# Fitting a nanobody to the strands of ribosomal protein bL25

How does a binder cover exposed nonpolar side chains without stranding the charged groups beside them? That is the problem posed by this site on large ribosomal subunit protein bL25 from the Patescibacteria group. Its strands mix valine, methionine and tyrosine with histidine and acidic residues, and any polar group that gives up water needs a new partner.

Target sequence: MLTLNVKTRDSKNKLNEIRNGGEIPAVFYGREVKSTSISVSASEFKSVWKKGGNSSIINLKGLKDEREAVIHDMDIDPVSNQVRHIDFYIVKKGEKMETTVSLEFVGEAPAVKTLGGVLVKALRELNIEVLPKDLPQHINVDISSLIDMDSQIAVKDLVLPTGVTVTDDAEEVVVLITHAEEEKESEPVDISSIEIEKKGKKEEEPAE

Starting nanobody: EVQLVESGGGLVQAGGSLRLSCVASGIERRYFMLAWYRQPPGNERDWVATIFRFFRWRADSVKGRFTVSRDNAKNTLYLQMNSLEPEDTATYYCWDDRDTIWGQGTLVTVSS

Modelled complex:
């Protein structure tokens, strides 16, 4: 989890003096959390923001209580690209949240390298439930187990970081190997028929 | 000035479904946090669900039955309520935490 040192400030302080001192004026608030004026080091924030982006959970340190926050809004000077003000939203400790996380496909699939198969990434993101402190940046999918033309990895086969619960269907395919030959010919007959599921919403068609 | 307007309430039998909408107008910022609260008759308002960017939170009492979603293009917050029970009977409010603004509410009645 990313951490950011903050300190409380008097809301009457002149904001340009704070900025001239190398700090960014900020505020935090949340569900049953009173709005509180703080300041943060501009250089420390830039480092944290570069690592986590806008969607990361940040632990705010230097307060009476440690608080977990997300960046709710930023005021950025369009000319200098300097951050002028930050709004933090405080998330409750112990309260699970639902979000999506990217899948990173790692390794090499023997079925592709050795047998000439085609790797098909059916899912690129995963729906999860997690505590703020356990939120991963991504989930690795090791494709080195894809050794045959019939190989696939389903959601149930994924190795999940500690504290992560998947909310997607366990049987849903994440990645698979398919045959390379379907675009070479017009034999456009049948591959698509395998898309039928309990989602039941669609029957399938062949390739065009 | 931000205004919140809820709709979609009504009378439904137990086990049924409803979809509530909250349309926000007067917004000057790209994102804002919205939440659903509900007030059962004669009781205080209870938090139901919150959505912010990619994050969603739900009260334990509605987990598995209610889903919160958002259409940013329409500035509209949705609450999909499934498997409704009589204790879900309440006036449902949309809430904007930053501006501390409530909508006028929409009544949901679940009959047994």
């Amino acid at each position: 989890m990313l951490t950011l040192n903050v300190k409380t400030r008097d809301s009457k302080n002149k904001l340009n003096e704070i900025r001239n001192g190398g700090e960014i004026p900020a505020v935090f608030y949340g569900r049953e959390v009173k709005s509180t004026s703080i300041s943060v080091s501009a250089s420390e924030f830039k480092s944290v923001w570069k690592k986590g982006g806008n969607s990361s959970i940040i632990n705010l340190k230097g307060l009476k209580d440690e608080r977990e926050a997300v960046i709710h809004d930023m005021d950025i000077d369009p000319v200098s690209n300097q951050v002028r003000h930050i709004d933090f939203y405080i998330v409750k400790k112990g309260e699970k949240m639902e979000t999506t996380v990217s899948l990173e496909f790692v390794g090499e699939a023997p079925a592709v390298k050795t047998l000439g198969g085609v790797l098909v990434k059916a899912l690129r993101e995963l729906n999860i439930e997690v505590l703020p402190k356990d939120l991963p940046q991504h989930i690795n999918v090791d494709i080195s187990s894809l050794i045959d033309m019939d190989s696939q990895i389903a959601v149930k086969d994924l190795v999940l970081p500690t504290g992560v619960t998947v909310t997607d269907d366990a049987e849903e395919v994440v990645v698979l190997i398919t045959h390379a030959e379907e675009e070479k010919e017009s034999e456009p007959v049948d591959i698509s028929s395998i898309e039928i599921e309990k989602k039941g919403k669609k029957e399938e068609e062949p390739a065009e | 000035e931000v205004q919140l307007v809820e709709s979609g309430g009504g009378l439904v039998q137990a086990g049924g479904s409803l979809r509530l909408s909250c349309v926000a107008s007067g917004i000057e910022r790209r994102y804002f946090m919205l939440a659903w609260y509900r007030q059962p008759p004669g009781n205080e308002r209870d938090w139901v669900a919150t959505i912010f960017r990619f994050f969603r939170w739900r009260a334990d009492s509605v987990k598995g039955r209610f889903t919160v979603s958002r259409d940013n293009a329409k500035n509209t917050l949705y609450l999909q309520m499934n498997s409704l029970e009589p204790e879900d009977t309440a006036t449902y409010y949309c809430w904007d935490d930053r501006d501390t603004i409530w909508g006028q509410g929409t009544l949901v009645t679940v009959s047994s």

All structures and effects described here come from computational prediction, and none is measured. Residues are numbered sequentially along each chain, without an antibody numbering scheme. Every mutation is in the binder, and each step is compared with the parent sequence, the best design up to that point.

## CDR2 and its neighbours

Problem: Binder Arg56 lies against target Glu98 and shares a backbone hydrogen bond with it, while Arg58 forms a salt bridge to the same glutamate. What does R56P/R58N do?

Solution: It is predicted to weaken binding greatly, and no reliable complex emerges. Proline lacks a backbone NH and asparagine lacks a charge, so either mutation could be responsible.

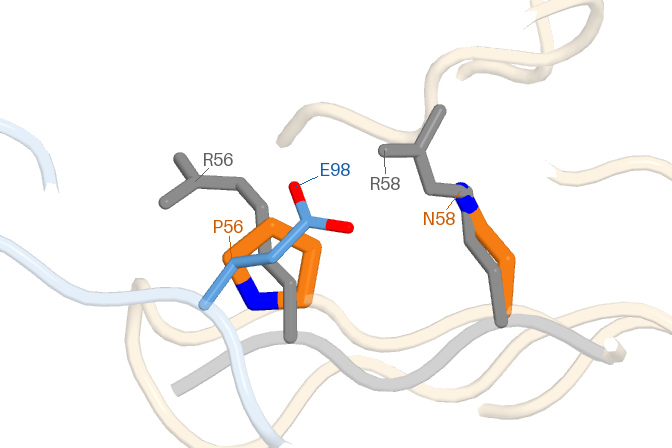
R56P/R58N is laid onto the parent pose beside target Glu98, with old side chains gray, new ones orange and target residues blue. Only one of the repeated predictions is pictured each time, with dashes for its possible hydrogen bonds; a bond that most other predictions lack is treated as absent in the text.

Problem: Binder Phe32 grazes target His72, while Phe55 nestles among target Ser55, Ile57, Val70, Met97, Thr99 and Leu135. How does F32T/F55T fare?

Solution: The pair is expected to hurt. The binder shifts, Thr32 makes no lasting contact, and Thr55 only brushes target Met97, Glu98 and Thr99. Lost nonpolar burial at 55 is a plausible cause, though this step does not isolate it.

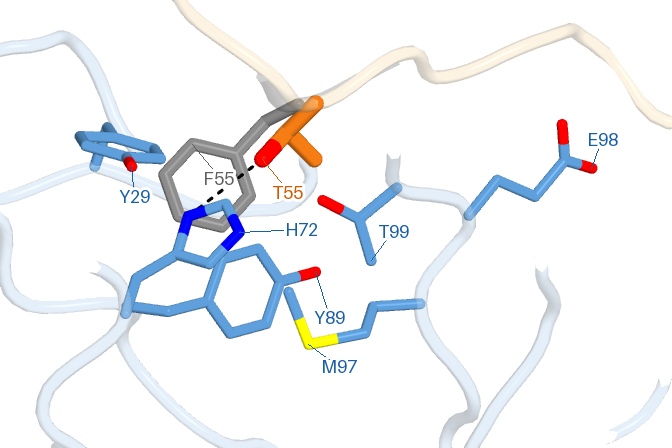
F55T is shown near target Met97, Glu98 and Thr99, with the old binder laid onto the new pose.

Problem: Framework residue Thr50 just reaches target Arg31, and binder Arg56 holds target Glu98. What follows from T50F/R56Y?

Solution: Binding is predicted to weaken. Yet Tyr56 keeps the backbone bond, Phe50 meets target Tyr89, and binder Met33 gains target Tyr29. These contacts do not explain the loss.

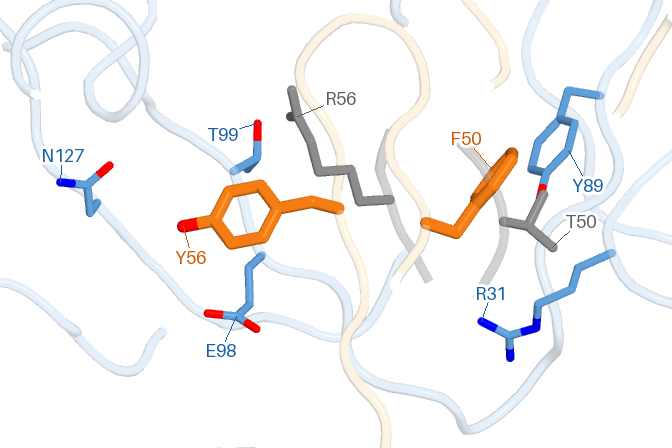
T50F/R56Y is shown with target Arg31, Tyr89 and Glu98.

Problem: F55Y adds a hydroxyl to the ring lying among target Val70, Met97, Leu135 and their neighbours. Does it matter?

Solution: Little change is expected, and the parent sequence stays. Tyr55 keeps target Met97, Thr99 and Leu135 but leaves Ser55, Ile57 and Val70, suggesting that partial coverage of this patch can suffice.

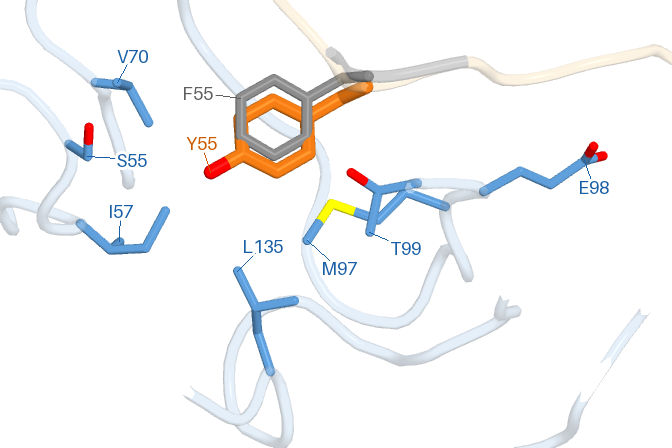
F55Y is shown among target Ser55, Ile57, Val70, Met97, Thr99 and Leu135.

Problem: In CDR1, Met33 rests on target Tyr89. What comes of M33Y?

Solution: Predicted binding is about the same. Tyr33 hydrogen-bonds to target Tyr29 and Asp87 and lies against Tyr29 and His72. The new bonds may only repay the cost of taking polar groups out of water.

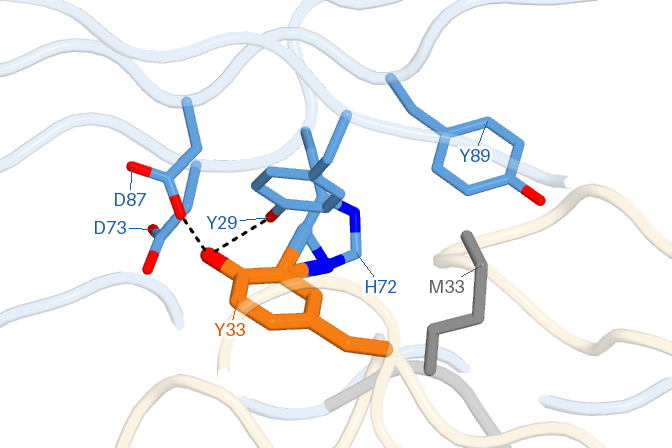
M33Y is shown with target Tyr29, His72, Asp87 and Tyr89.

## Polar contacts of CDR2 and CDR3

Problem: Binder Phe54 touches target Ser55 and bonds through its backbone to Thr99. In CDR3, Asp97 skims target Tyr29, Gly30, Arg31 and Tyr89. What does F54Y/D97N do?

Solution: This step is expected to hurt. Asn97 meets target Tyr29 and bonds to the Gly30 backbone. Tyr54 keeps its backbone bond but loses target Ser55, and binder Trp57 loses target Val91. The lost packing may outweigh the gains, but neither mutation can be singled out.

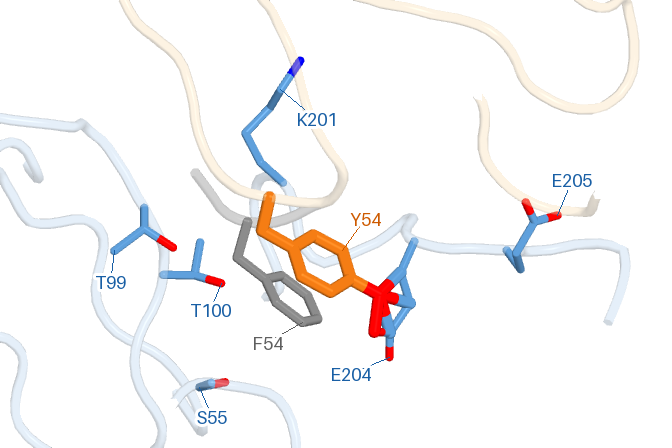
F54Y is shown near target Ser55, Thr99 and Thr100.

Problem: Binder Arg58 pairs with target Glu98. What happens with R58D alone?

Solution: It is predicted to weaken binding sharply, leaving the binder without a dependable placement. A carboxylate facing the target glutamate probably turns attraction into repulsion.

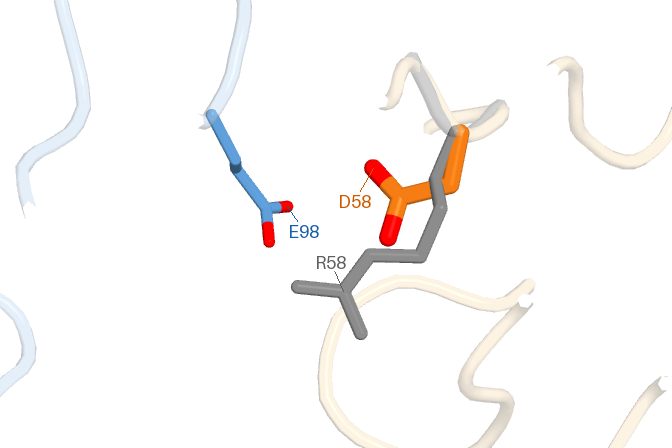
R58D is laid onto the parent pose beside target Glu98.

Problem: Binder Arg53 leans on target Asn54, and Asp97 lightly touches target Tyr29, Gly30, Arg31 and Tyr89. How does R53L/D97M fare?

Solution: Weaker binding is predicted. The new methionine settles against all of those neighbours, and binder Met33 gains a backbone hydrogen bond to target His72, but Leu53 scarcely reaches target Asn54 and Ile71. One or both positions may prefer a polar side chain.

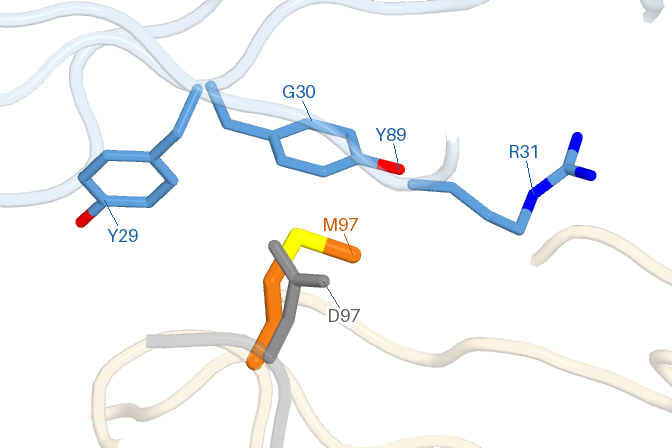
D97M is shown with target Tyr29, Gly30, Arg31 and Tyr89.

## The aromatic residues of CDR2

Problem: Binder Phe52 sits against target Val70 and His72. What is the effect of F52K?

Solution: It is expected to hurt badly, and no convincing bound arrangement is found. Lysine probably pays heavily for bringing a charge into a partly nonpolar contact.

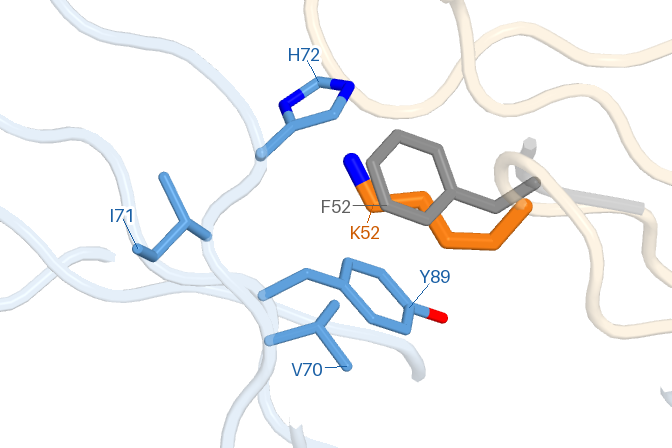
F52K is laid onto the parent pose near target Val70, Ile71, His72 and Tyr89.

Problem: Binder Phe54 contacts target Ser55 and Thr99, while Trp57 spans target Val91, Glu95 and Met97. What about F54Y/W57I?

Solution: A large loss of binding is predicted, and the binder's position becomes uncertain. Isoleucine may be too small to replace the broad indole ring, although F54Y, also part of an earlier unfavorable pair, could contribute.

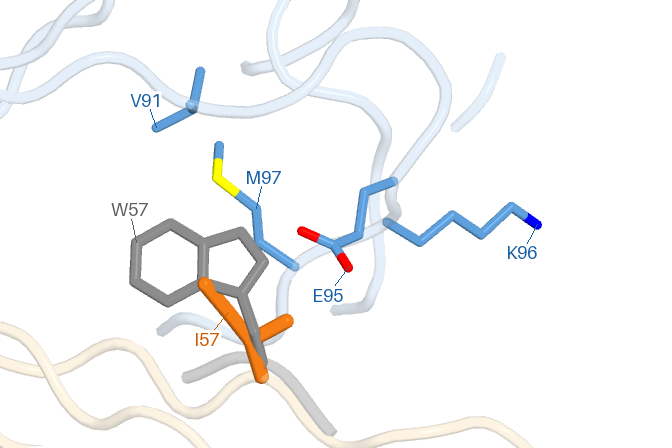
W57I is laid onto the parent pose near target Val91, Glu95, Lys96 and Met97.

Problem: F54M/F55M puts flexible chains in place of the rings beside target Ser55 and in the patch around Val70, Met97 and Leu135. What changes?

Solution: Predicted binding hardly moves. Met54 retains the backbone bond to target Thr99 and touches Thr100, while Met55 contacts target Val70 and Met97. Nonpolar bulk seems able to stand in for aromatic rings here.

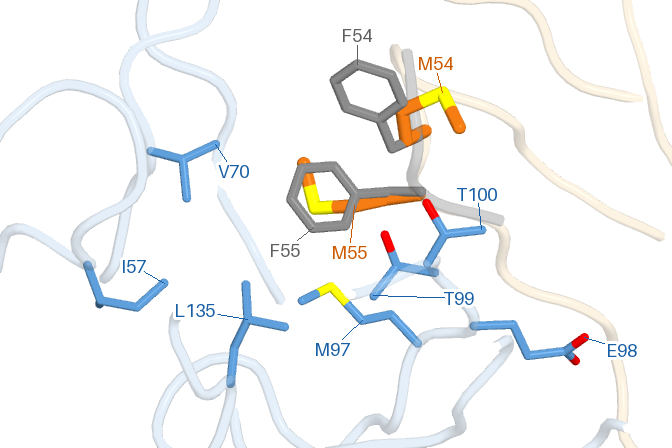
F54M/F55M is shown with target Val70, Met97, Thr99 and Thr100.

Problem: Binder Phe52 still faces target Val70 and His72. What does F52I do?

Solution: It is predicted to strengthen binding greatly, and this variant becomes the parent sequence. Ile52 lies against target His72 and Tyr89. Binder Leu34 gains contact with His72, while binder Met33 leaves Tyr89. A compact, branched side chain probably fits these target rings better.

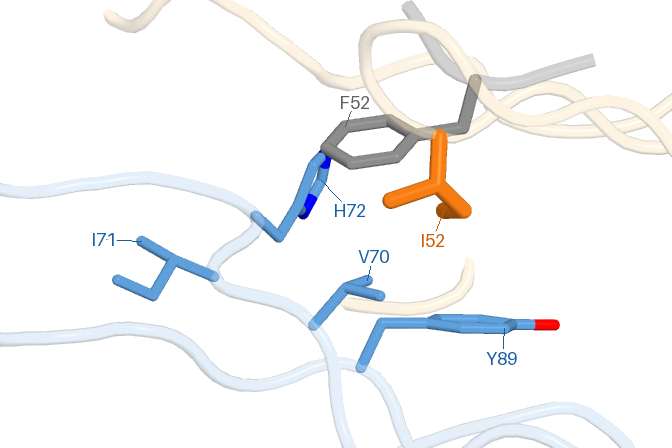
F52I is shown with target Val70, Ile71, His72 and Tyr89.

## The salt bridges and CDR1

Problem: Binder Arg58 pairs with target Glu98, and binder Arg98 now touches target Tyr29 and pairs with Asp87. How does R58Y/R98K compare?

Solution: No clear change is expected, so the parent sequence stands. Lys98 keeps both target partners, and Tyr58 rests against target Glu98. The salt bridge at 58 thus appears replaceable by packing, at least in this pair.

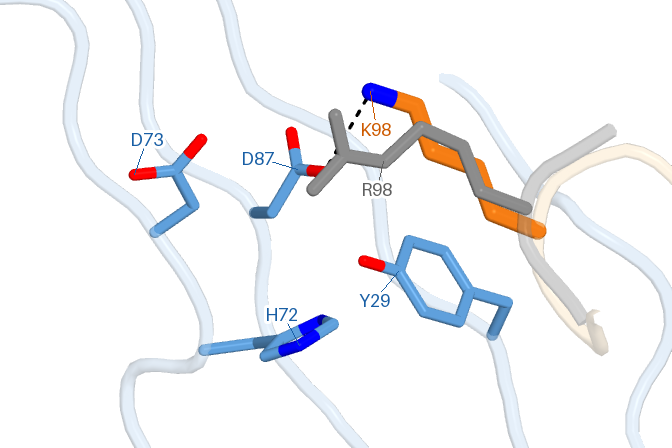
R98K is shown with target Tyr29, His72, Asp73 and Asp87.

Problem: Binder Leu34 contacts target His72 and Tyr89. What if L34I moves its branch point?

Solution: Predicted binding stays level. Ile34 keeps only target Tyr89, which suggests that this position's contact with His72 contributes little.

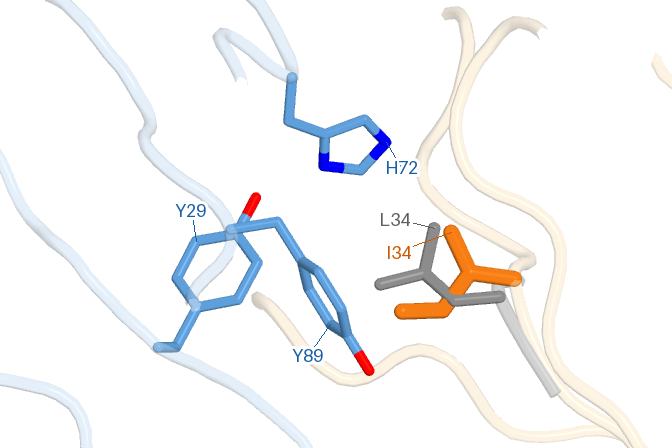
L34I is shown with target Tyr29, His72 and Tyr89.

Problem: Binder Leu34 touches target His72 and Tyr89, while Phe54 now offers just its backbone bond to target Thr99. What comes of L34D/F54I?

Solution: The pair is expected to help, and both mutations enter the parent sequence. Asp34 only grazes target Tyr89, and Ile54 keeps the backbone bond. Binder Arg53 gains hydrogen bonds to the backbones of target Asn54 and Ile71. The benefit may come indirectly from a better-seated loop, and neither mutation can claim it alone.

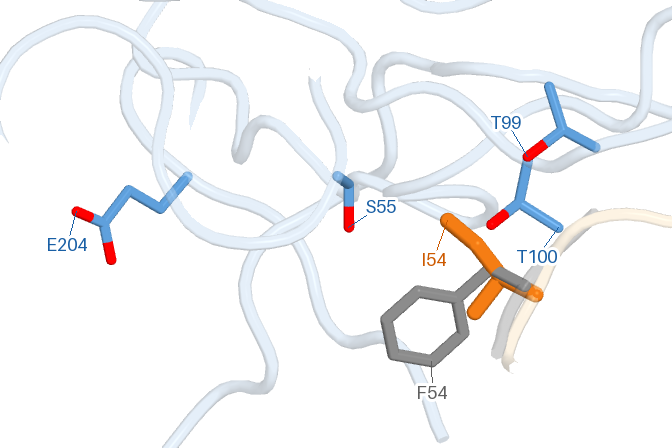
F54I is shown near target Ser55, Thr99 and Thr100.

## Around target His72

Problem: Binder Ile52 meets target His72 and Tyr89, and Phe55 covers target Ser55, Val70, Met97, Thr99 and Leu135. What does I52L/F55L do?

Solution: It is predicted to weaken binding greatly. Leu52 keeps the same partners, but Leu55 loses target Ser55 and Leu135. Binder Arg53 and Trp57 lose target His72 and Tyr89, respectively. A new salt bridge from binder Arg30 to target Asp73 and a contact from Asp97 to target Tyr89 do not compensate. Leucine's shape may unsettle the loop at either position.

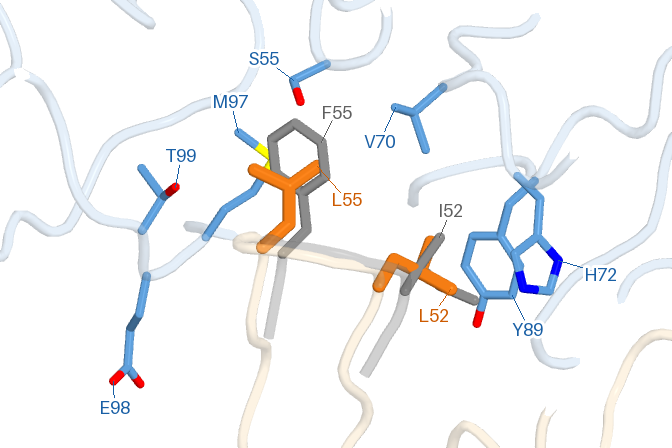
I52L/F55L is shown with target Val70, His72, Tyr89, Met97 and Thr99.

Problem: I52V trims a carbon from the side chain facing target His72 and Tyr89. Does that matter?

Solution: The expected effect is negligible, and Ile52 stays. Val52 holds both contacts, and binder Arg30 gains a salt bridge to target Asp73. Branching next to the backbone, common to valine and isoleucine, may be what suits this spot.

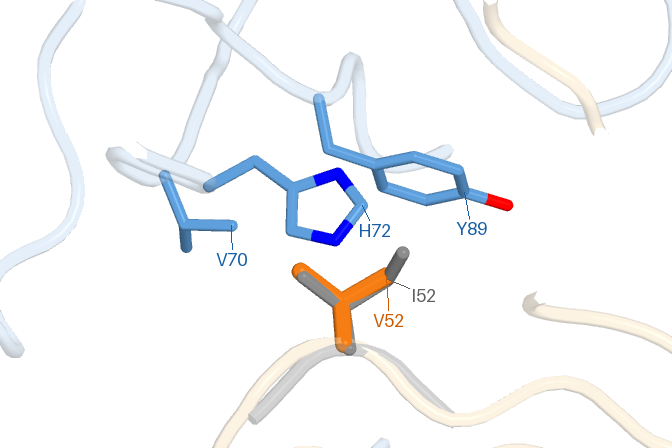
I52V is shown with target Val70, His72 and Tyr89.

Problem: Binder Arg53 hydrogen-bonds to target Ser55 and the backbones of Asn54 and Ile71, and lies along Asn54 and His72. How does R53N fare?

Solution: Binding is predicted to be much the same, and the mutation is not kept. Asn53 bonds to the backbones of target Ile71 and His72, so hydrogen bonding may matter more here than charge or length.

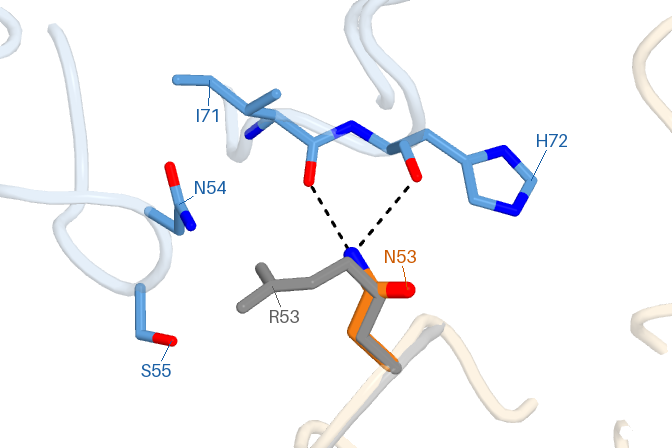
R53N is shown with target Asn54, Ser55, Ile71 and His72.

## The whole interface

The best design carries L34D/F52I/F54I and is predicted to bind far more strongly than the starting nanobody.

Final sequence: EVQLVESGGGLVQAGGSLRLSCVASGIERRYFMDAWYRQPPGNERDWVATIIRIFRWRADSVKGRFTVSRDNAKNTLYLQMNSLEPEDTATYYCWDDRDTIWGQGTLVTVSS

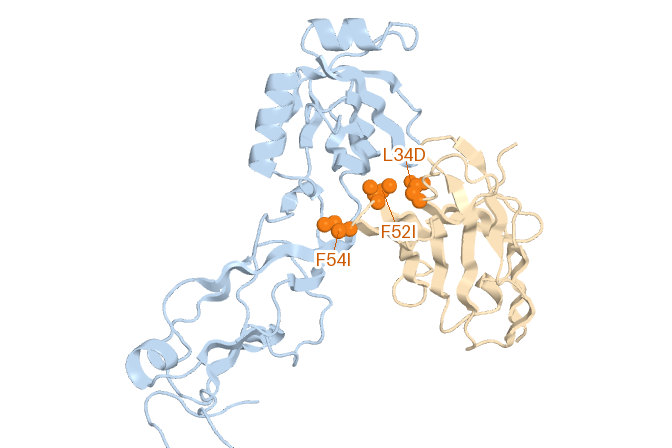
The final complex is shown with the target pale blue, the binder pale orange and the side chains that differ from the start as orange spheres.

The predictions favor a binder whose CDR2 carries most of the interface. Position 52 does best with isoleucine or valine against target His72 and Tyr89. Position 55 suits phenylalanine, tyrosine or methionine near target Met97, and Trp57 supplies a broad surface over target Tyr89, Val91, Glu95 and Met97.

Around this packing, they favor a hydrogen-bonding side chain at 53, and backbone bonds from 54 and 56 to target Thr99 and Glu98. Binder Arg58, Lys63 and Arg98 meet target Glu98, Glu129 and the Asp73 and Asp87 pair, respectively, although tyrosine at 58 with lysine at 98 is tolerated. Asp34 and Ile54 are supported only together.

The clearest things to avoid are lysine at 52 and aspartate at 58. Proline at 56, tyrosine at 54, threonine at 55, isoleucine at 57 and leucines at 52 and 55 are also suspect, though the evidence comes only from paired mutations. Extra contacts alone do not ensure stronger predicted binding at this site, where side-chain shape appears to count for more.